# Substitutions in a nanobody directed at a bacterial SCP2 domain

The binder covered a largely helical surface of a bacterial SCP2 domain-containing protein, where aromatic and small nonpolar side chains lay between an acidic patch and a strand. The binder was a 121-residue nanobody (VHH), numbered sequentially and not by an antibody scheme. All structures and binding outcomes described here were computed, and none was measured.

Target sequence: MKLSFLLFVLFLKLSRAARTHTAFKNYIGTVQLRILIKTADNRWGRVFIFDQGRVLSKSGADHPFDAALVWSDPNTAFKVMLAGTDEATFAAAAGGKVKVEGMAYYIQWFNDAVKLIM

Starting nanobody sequence: QVQLVESGGGLVQAGDSLRLSCAASGLLSSINSIGWFRQAPGREREFVASIIWATGSTYGTDSVKGRFAISRDNAKNTMYLQMNSLKPEDTAVYYCAALTVTDDEPLKVYWGQGTQVTVSS

Structure prediction before any mutation:
């Protein structure tokens, strides 16, 4: 599915940045954190695991997390994440199509990390 | 903890212009984005236009591009939607909305009460 492929590509970019991108390496430091991106029906997802300078991941929605970004459906998640703009995020949030579970601070942290490599 | 009050709606004819206002109050420093949505009878609420609070950058949905312009007056904490070349298809209740970001709530949306815009042919 499109969302699963997008999340896998995101993982590859984050994992590569953890080895090669100086600003990203400094930003993530030695944190230990699990960020889950999933759909509300739990059919699609990926957990991103930050482990003392490494970035790992596992496919699927059924994983422990410190914070989760929960999308109403995979199509919306794909379109908004691919666009990567504040306008698309605003429209999705206002439409009730994305929400946060867990420690919301870590979702903002993850978003800022991704912005460093875009 | 943001309050939004819309005004400026009304009945106009096709081709006319109308300006909507949205006065914002409360914890304004938390606002990331502010904008307009609309809902026609029997349809889902849809995004119209927005402005990014920090940069002033604007975006409008394709159906209104070139006809509607969003702006703000920082001194009055008021956002405007200038609607030109109005069409019957623009008939809807227009809602002001603000996306706020805080450490506790990074995706909280506040809504105004809505203002009716009716465009007769």
């Amino acid at each position: 599915m499109k969302l699963s492929f997008l999340l896998f590509v995101l993982f590859l970019k984050l994992s590569r940045a953890a080895r090669t991108h100086t600003a990203f390496k400094n930003y993530i430091g030695t944190v230990q954190l699990r960020i889950l991106i999933k759909t509300a029906d739990n059919r699609w997802g990926r957990v991103f695991i930050f482990d003392q300078g490494r970035v790992l991941s596992k496919s699927g929605a059924d994983h422990p997390f410190d914070a989760a970004l929960v999308w109403s459906d995979p199509n919306t998640a794909f379109k908004v994440m691919l666009a990567g703009t504040d306008e698309a995020t605003f429209a999705a949030a206002a439409g009730g199509k994305v929400k946060v579970e867990g420690m919301a601070y870590y979702i903002q942290w993850f978003n800022d990390a991704v912005k460093l490599i875009m | 903890q943001v309050q939004l009050v819309e005004s400026g709606g009304g009945l106009v004819q096709a081709g006319d212009s109308l300006r909507l206002s949205c006065a914002a109050s409360g914890l304004l420093s938390s606002i990331n984005s502010i904008g307009w949505f609309r809902q026609a009878p029997g349809r889902e609420r849809e995004f119209v236009a927005s402005i990014i609070w920090a940069t002033g950058s604007t975006y409008g949905t394709d159906s209104v591009k070139g006809r509607f312009a969003i702006s703000r007056d920082n001194a009055k904490n008021t956002m405007y939607l200038q609607m030109n070349s109005l069409k019957p298809e623009d008939t809807a209740v227009y809602y002001c909305a603000a996306l706020t970001v805080t450490d506790d709530e990074p995706l909280k949306v506040y809504w105004g009460q809505g203002t009716q815009v009716t465009v007769s042919s």

At the start, target Phe90 was surrounded by binder Ser33, Phe37, Phe47, Ser50, Ala97 and Leu99. In CDR2, Ile52 and Tyr59 met target Asp86 and Glu87, respectively, while Pro106 and Leu107 of CDR3 reached target Val100. Each design was built on and compared with the best design so far, termed the reference.

## 1. p.Ile52Arg

The substitution p.Ile52Arg gave essentially no change in predicted binding. Ile52 had rested against target Asp86, and arginine kept that contact while adding a salt bridge. Binder Phe47, however, lost contact with target Phe90, which may have offset the favorable charge pairing. The starting design remained the reference.

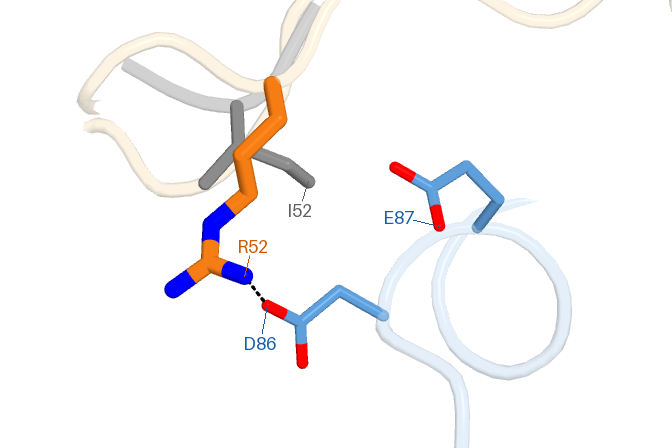
Close-up of p.Ile52Arg, with the old side chain in gray, the new one in orange, and target Asp86 and Glu87 in blue. Only one of the repeated predictions is pictured each time, with dashes for its possible hydrogen bonds; a bond that most other predictions lack is treated as absent in the text.

## 2. p.Ser33Arg

Given p.Ser33Arg, the variant was expected to fall short of the reference in binding the target. Ser33 in CDR1 had touched target Phe90, whereas the arginine variant could not be placed reliably on the target. A long, charged side chain may have been hard to accommodate beside the aromatic ring, and it was not kept.

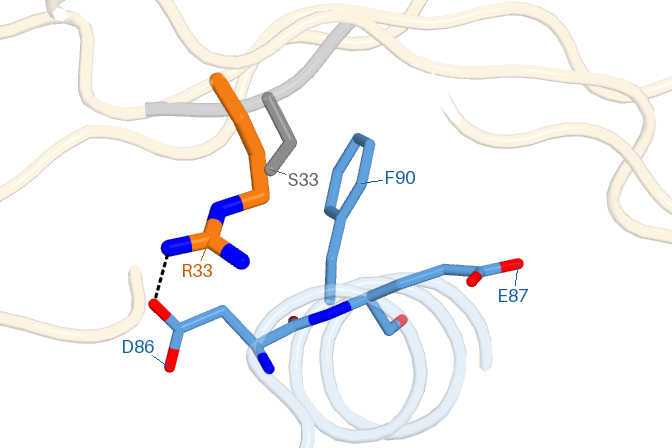
The p.Ser33Arg site with target Asp86, Glu87 and Phe90.

## 3. p.Leu107Arg

The main finding for p.Leu107Arg was a large predicted weakening of the interaction. Leu107 had lain against target Val98 and Val100, and no dependable binding geometry emerged with arginine. These valines offered nothing to pair with a charge, so the likely cost was burying one in a hydrophobic site. Leucine was retained.

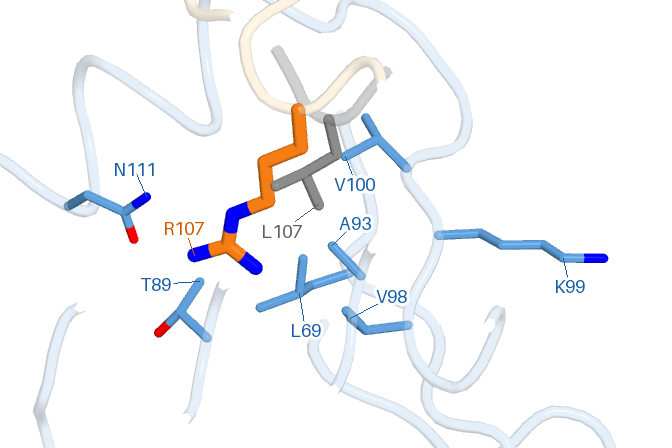
The p.Leu107Arg site among target residues including Leu69, Val98 and Val100.

## 4. p.Ile34Tyr/p.Ile52Tyr/p.Thr58Tyr/p.Tyr59Lys

The combination p.Ile34Tyr/p.Ile52Tyr/p.Thr58Tyr/p.Tyr59Lys produced a far worse predicted binder. Ile52 and Tyr59 had contacted the target's acidic pair, Ile34 had only grazed target Phe90, and Thr58 had no consistent partner. Although lysine could in principle complement target Glu87, the variant's position on the target was uncertain. Three added rings may have crowded CDR1 and CDR2, but no single cause could be identified, and the set was discarded.

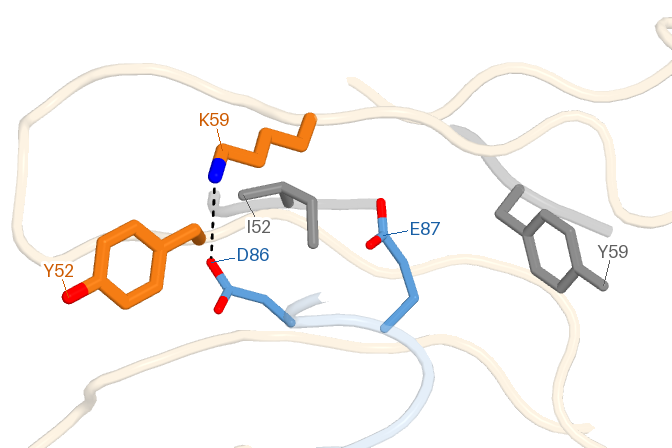
Close-up of p.Ile52Tyr/p.Tyr59Lys with target Asp86 and Glu87.

## 5. p.Leu107Ile

With p.Leu107Ile, the variant was expected to bind less well than the reference. Leucine had reached both target Val98 and Val100, but isoleucine reached only Val100. The two side chains are equal in size and similarly nonpolar, which suggested that shape mattered here as well: isoleucine branches closer to the backbone. Leucine again stayed.

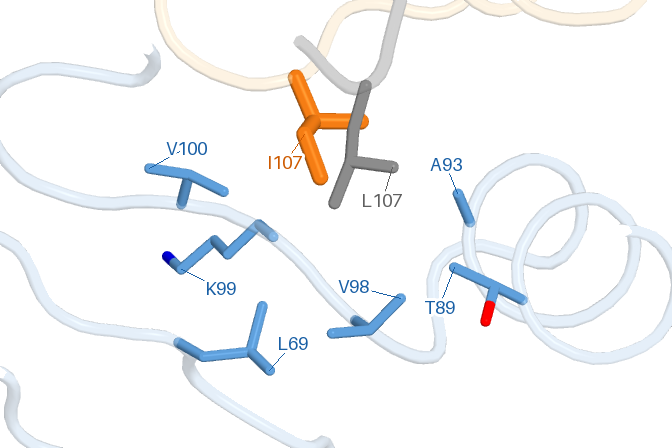
The p.Leu107Ile site with nearby target residues, including Val98 and Val100.

## 6. p.Ala97Ile/p.Asp103Leu/p.Asp104Gln/p.Pro106Val

Together, p.Ala97Ile/p.Asp103Leu/p.Asp104Gln/p.Pro106Val greatly weakened the modelled interaction. In CDR3, Ala97 had adjoined target Phe90, Pro106 had met target Val100 and Ala104, and both aspartates had lain at the fringe of the interface. The variant yielded no trustworthy complex and was dropped. Extra bulk beside Phe90 or loss of the proline's constraint on the loop could have contributed, but neither was tested alone.

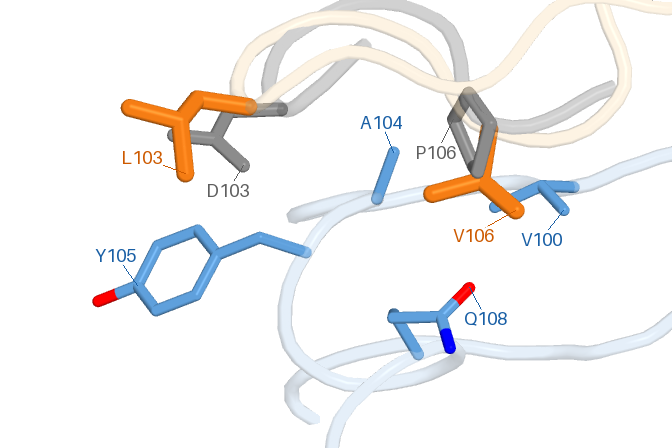
Close-up of p.Asp103Leu/p.Pro106Val with target Val100, Ala104, Tyr105 and Gln108.

## 7. p.Ile34Phe/p.Ser50Leu/p.Asp103Ile/p.Leu107Val

For p.Ile34Phe/p.Ser50Leu/p.Asp103Ile/p.Leu107Val, the prediction was a far worse binder, with no well-defined orientation on the target. Ile34 and Asp103 had been peripheral, whereas Ser50 had contacted target Phe90 and Leu107 the two strand valines. Valine at 107 shared isoleucine's early branching and was shorter still, and leucine at 50 may have crowded Phe90. These explanations could not be separated, and the reference stood.

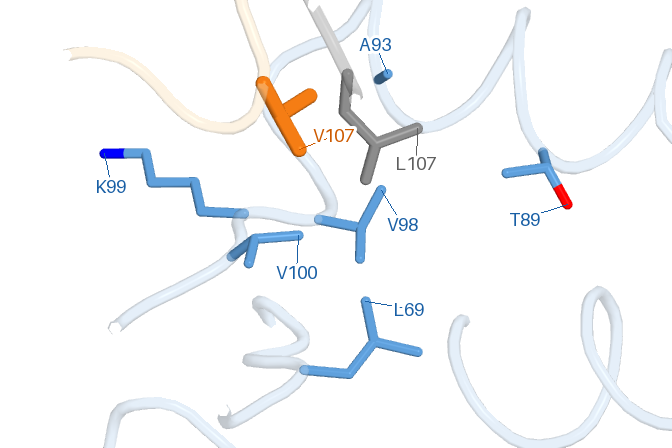
The p.Leu107Val site with target residues including Ala93, Val98 and Val100.

## 8. p.Ile52Glu

Given p.Ile52Glu, the variant was expected to trail the reference. A neutral contact with target Asp86 became a close approach of two negative charges. Binder Val101 gained contact with target Gln108, while binder Phe47 lost target Phe90. Because the Phe47 contact had also disappeared with arginine, at no net predicted cost, repulsion was the more plausible cause. Glutamate was not adopted.

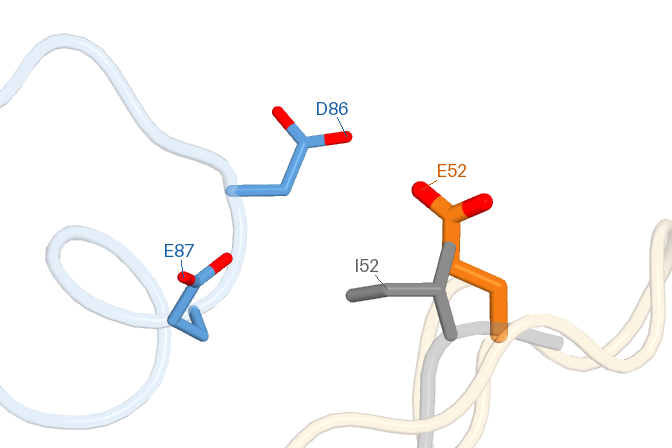
The p.Ile52Glu site beside target Asp86 and Glu87.

## 9. p.Ser33His/p.Gly35Thr/p.Asp103Asn/p.Asp104Tyr

The effect of p.Ser33His/p.Gly35Thr/p.Asp103Asn/p.Asp104Tyr was a sharp weakening of the predicted interaction. Ser33 had touched target Phe90 with Gly35 just within reach of it, and the aspartates had skimmed target Ala104. The new contacts could not be established with confidence. Enlarging two small CDR1 residues at once may have left too little room for Phe90, although the CDR3 substitutions could also have been responsible. None was carried forward.

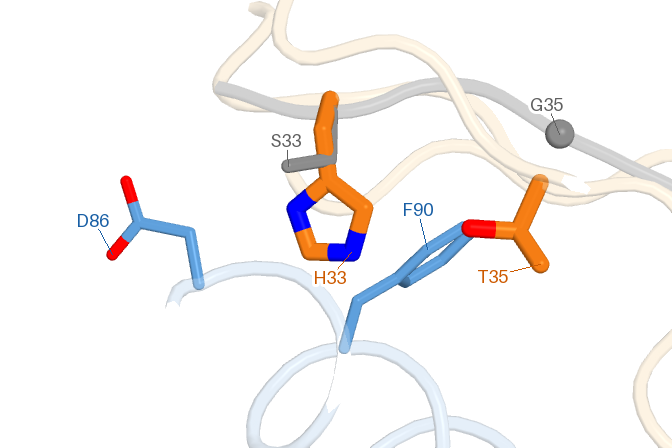
Close-up of p.Ser33His/p.Gly35Thr with target Asp86 and Phe90, the variant laid onto the reference pose.

## 10. p.Ser33Leu/p.Ile52Arg/p.Leu99Phe/p.Asp103His

The combination p.Ser33Leu/p.Ile52Arg/p.Leu99Phe/p.Asp103His produced a far better predicted binder and became the reference. Serine at 33 had touched only target Phe90, whereas leucine also covered Asp86 and Glu87. Arg52 kept isoleucine's contact with Asp86 and formed salt bridges to both acids. Phe99 extended leucine's contact with Phe90 to target Thr89, and His103 settled against target Tyr105, which aspartate had scarcely reached.

Elsewhere, binder Asn32 gained a hydrogen bond to target Asp86, Val101 met target Gln108, and Val109 met Phe90, while Phe47 lost its Phe90 contact. Fuller nonpolar enclosure of Phe90 together with charge pairing beside it plausibly explained the gain. No single substitution could be credited, and p.Ile52Arg alone had been neutral.

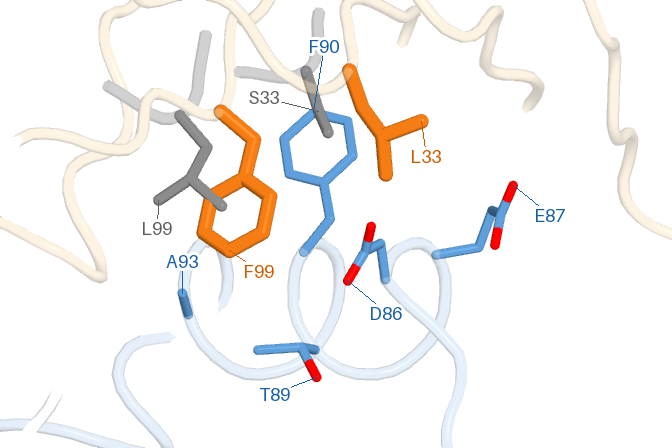
Close-up of p.Ser33Leu/p.Leu99Phe with target Asp86, Glu87, Thr89, Phe90 and Ala93.

## 11. p.Leu33Phe/p.Gly35Tyr/p.His103Ile/p.Asp104Phe

Given p.Leu33Phe/p.Gly35Tyr/p.His103Ile/p.Asp104Phe, the variant was expected to fall far short of the new reference. The set replaced Leu33, which had spanned target Asp86, Glu87 and Phe90, and His103, the partner of target Tyr105. It also put rings at two positions that had made only marginal contact. No reliable arrangement was found, possibly because aromatic residues at 33 and 35 overfilled the space around Phe90. All four substitutions were rejected.

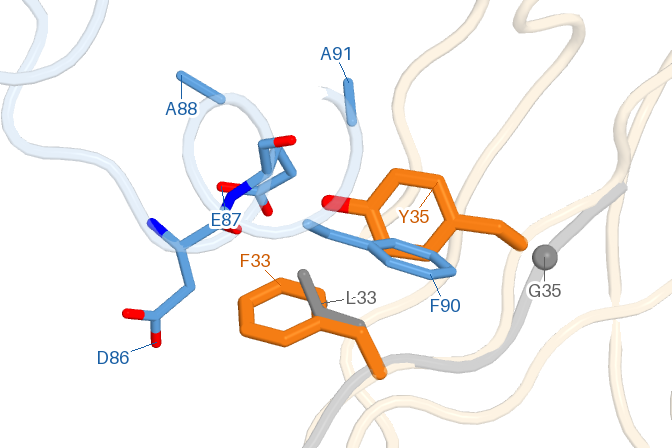
Close-up of p.Leu33Phe/p.Gly35Tyr with target residues including Asp86, Glu87 and Phe90, the variant laid onto the reference pose.

## 12. p.Ile34Phe

On its own, p.Ile34Phe left the predicted interaction about the same. Both isoleucine and phenylalanine were only marginally in contact with target Phe90, consistent with a side chain directed away from the interface. Binder His103 gained contact with target Gln108 without evident benefit. The ring was tolerated in this background but was not kept.

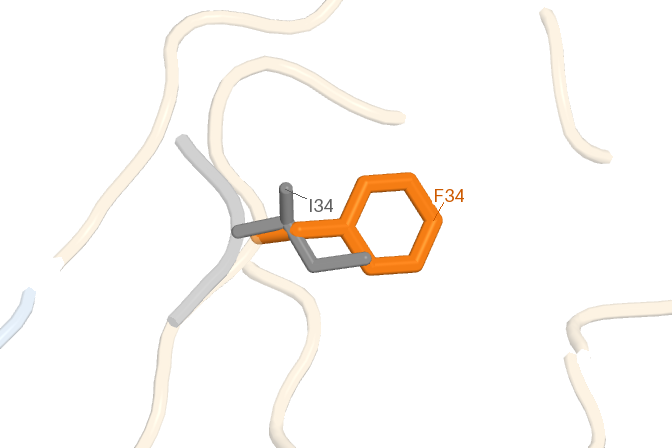
The p.Ile34Phe site, with no target residue close enough to be drawn.

## 13. p.Thr102Tyr

The substitution p.Thr102Tyr gave a worse predicted binder. Like threonine, tyrosine at this CDR3 position merely brushed target Gln108, but neighboring binder Val101 lost its contact with that residue. The large ring may have shifted the loop while adding no useful contact of its own. The reference was unchanged.

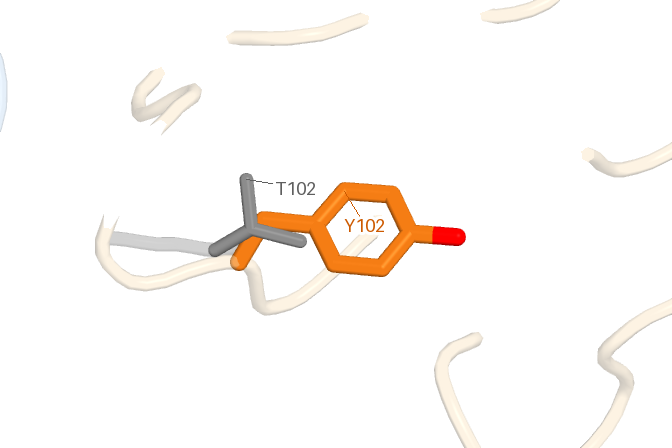
Close-up of p.Thr102Tyr, with no target residue near enough to appear.

## 14. p.Thr102Ser

With p.Thr102Ser, the variant was expected to surpass the reference, which it then replaced. Serine remained as peripheral to target Gln108 as threonine had been. Binder His103 gained contact with Gln108, and binder Leu107 lost one with target Lys99. The contacts did not readily explain the improvement, since the same His103 contact had appeared in design 12 without benefit. Taken with the tyrosine result, this suggested that a smaller residue let the loop settle more favorably.

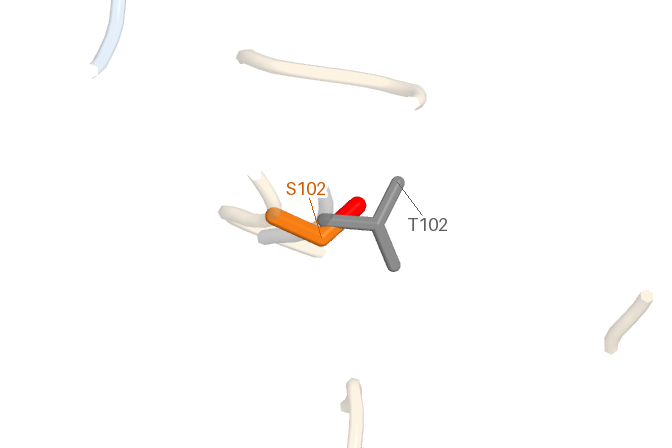
The p.Thr102Ser site, with no target residue within drawing range.

## 15. p.Phe99Tyr

The modelled interaction was essentially unaffected by p.Phe99Tyr. Tyrosine lay against target Thr89 and Phe90 just as phenylalanine had, and its hydroxyl found no hydrogen-bond partner on the target. The shared ring apparently supplied what mattered, and Phe99 was retained.

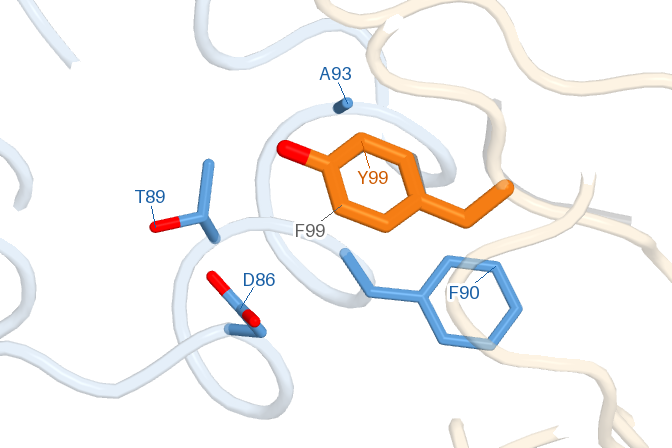
The p.Phe99Tyr site with target Asp86, Thr89, Phe90 and Ala93.

## 16. p.Asn32Arg/p.Leu33Asn/p.Arg52Tyr/p.Leu107Arg

The set p.Asn32Arg/p.Leu33Asn/p.Arg52Tyr/p.Leu107Arg yielded a far worse predicted binder, whose placement was unresolved. It replaced Asn32, Leu33 and Arg52, which had engaged target Asp86 through a hydrogen bond, close packing and a salt bridge, respectively. It also put a charge where Leu107 had met target Val100. That substitution alone had been very damaging in design 3 and may have sufficed here. The set was discarded.

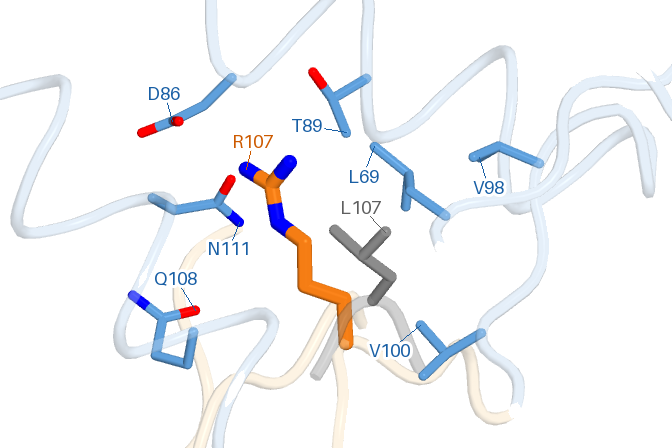
Close-up of p.Leu107Arg with target residues including Val98 and Val100, the variant laid onto the reference pose.

## 17. p.His103Tyr

Given p.His103Tyr, the variant was expected to roughly equal the reference. Histidine had contacted target Tyr105 and Gln108. Tyrosine kept both, reached target Trp109, and added a hydrogen bond to target Asp112 and a backbone-to-backbone hydrogen bond with Tyr105. Binder Phe47 also gained contact with target Ala91. Why the richer network brought no advantage was unclear, although new hydrogen bonds often only replace those made with water. His103 stayed.

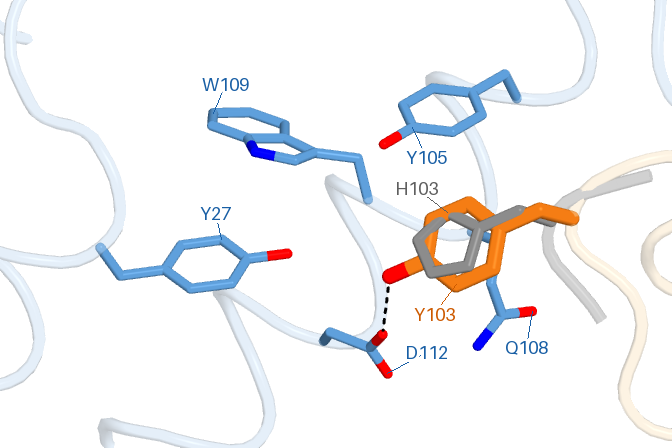
The p.His103Tyr site with target residues including Tyr105, Gln108, Trp109 and Asp112.

## 18. p.Val101Leu

The substitution p.Val101Leu strengthened the predicted interaction and was kept. In this reference, Val101 had been only loosely in touch with target Gln108. Leucine reached target Asp86 and formed a hydrogen bond to Gln108 involving the backbone. Its extra length probably helped CDR3 span the gap between these two helical parts of the target.

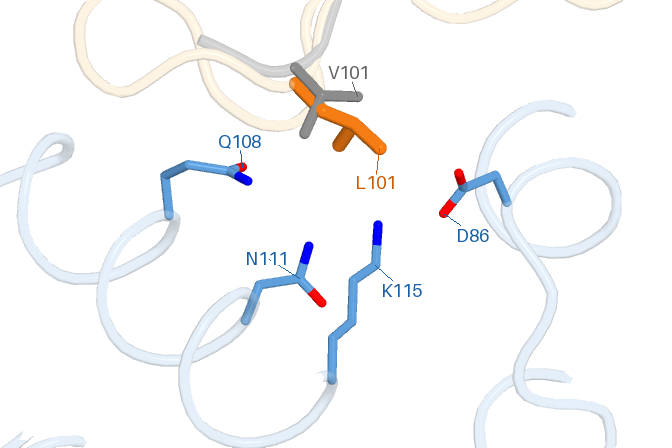
The p.Val101Leu site with target Asp86, Gln108, Asn111 and Lys115.

## The resulting design and the target's preferences

Design 18 was the best overall, carrying p.Ser33Leu/p.Ile52Arg/p.Leu99Phe/p.Val101Leu/p.Thr102Ser/p.Asp103His relative to the start. It was predicted to bind far better than the starting nanobody, with a confidently modelled interface.

Final nanobody sequence: QVQLVESGGGLVQAGDSLRLSCAASGLLSSINLIGWFRQAPGREREFVASIRWATGSTYGTDSVKGRFAISRDNAKNTMYLQMNSLKPEDTAVYYCAAFTLSHDEPLKVYWGQGTQVTVSS

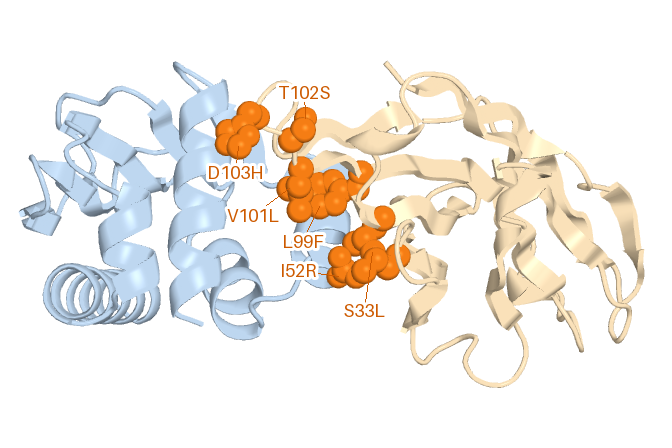
The whole final complex, with the target in pale blue, the binder in pale orange, and side chains that differ from the start as orange spheres.

The predictions favored a mostly nonpolar enclosure of target Phe90, formed by binder Leu33, Phe37, Val109 and a ring at 99, either phenylalanine or tyrosine, alongside the small Ser50 and Ala97. At target Asp86 and Glu87, they favored Arg52 for salt bridges, Asn32 for a hydrogen bond and Tyr59 for packing, with arginine appearing in an improved design only in combination. In CDR3, they favored leucine at 101, a small serine at 102, histidine or tyrosine at 103 against target Tyr105 and Gln108, and leucine at 107 against target Val100.

The predictions disfavored arginine at binder position 33 or 107, isoleucine at 107, glutamate at 52 and tyrosine at 102. Enlarging Gly35, Ser50 or Ala97 also warranted caution, although these were changed only within combinations.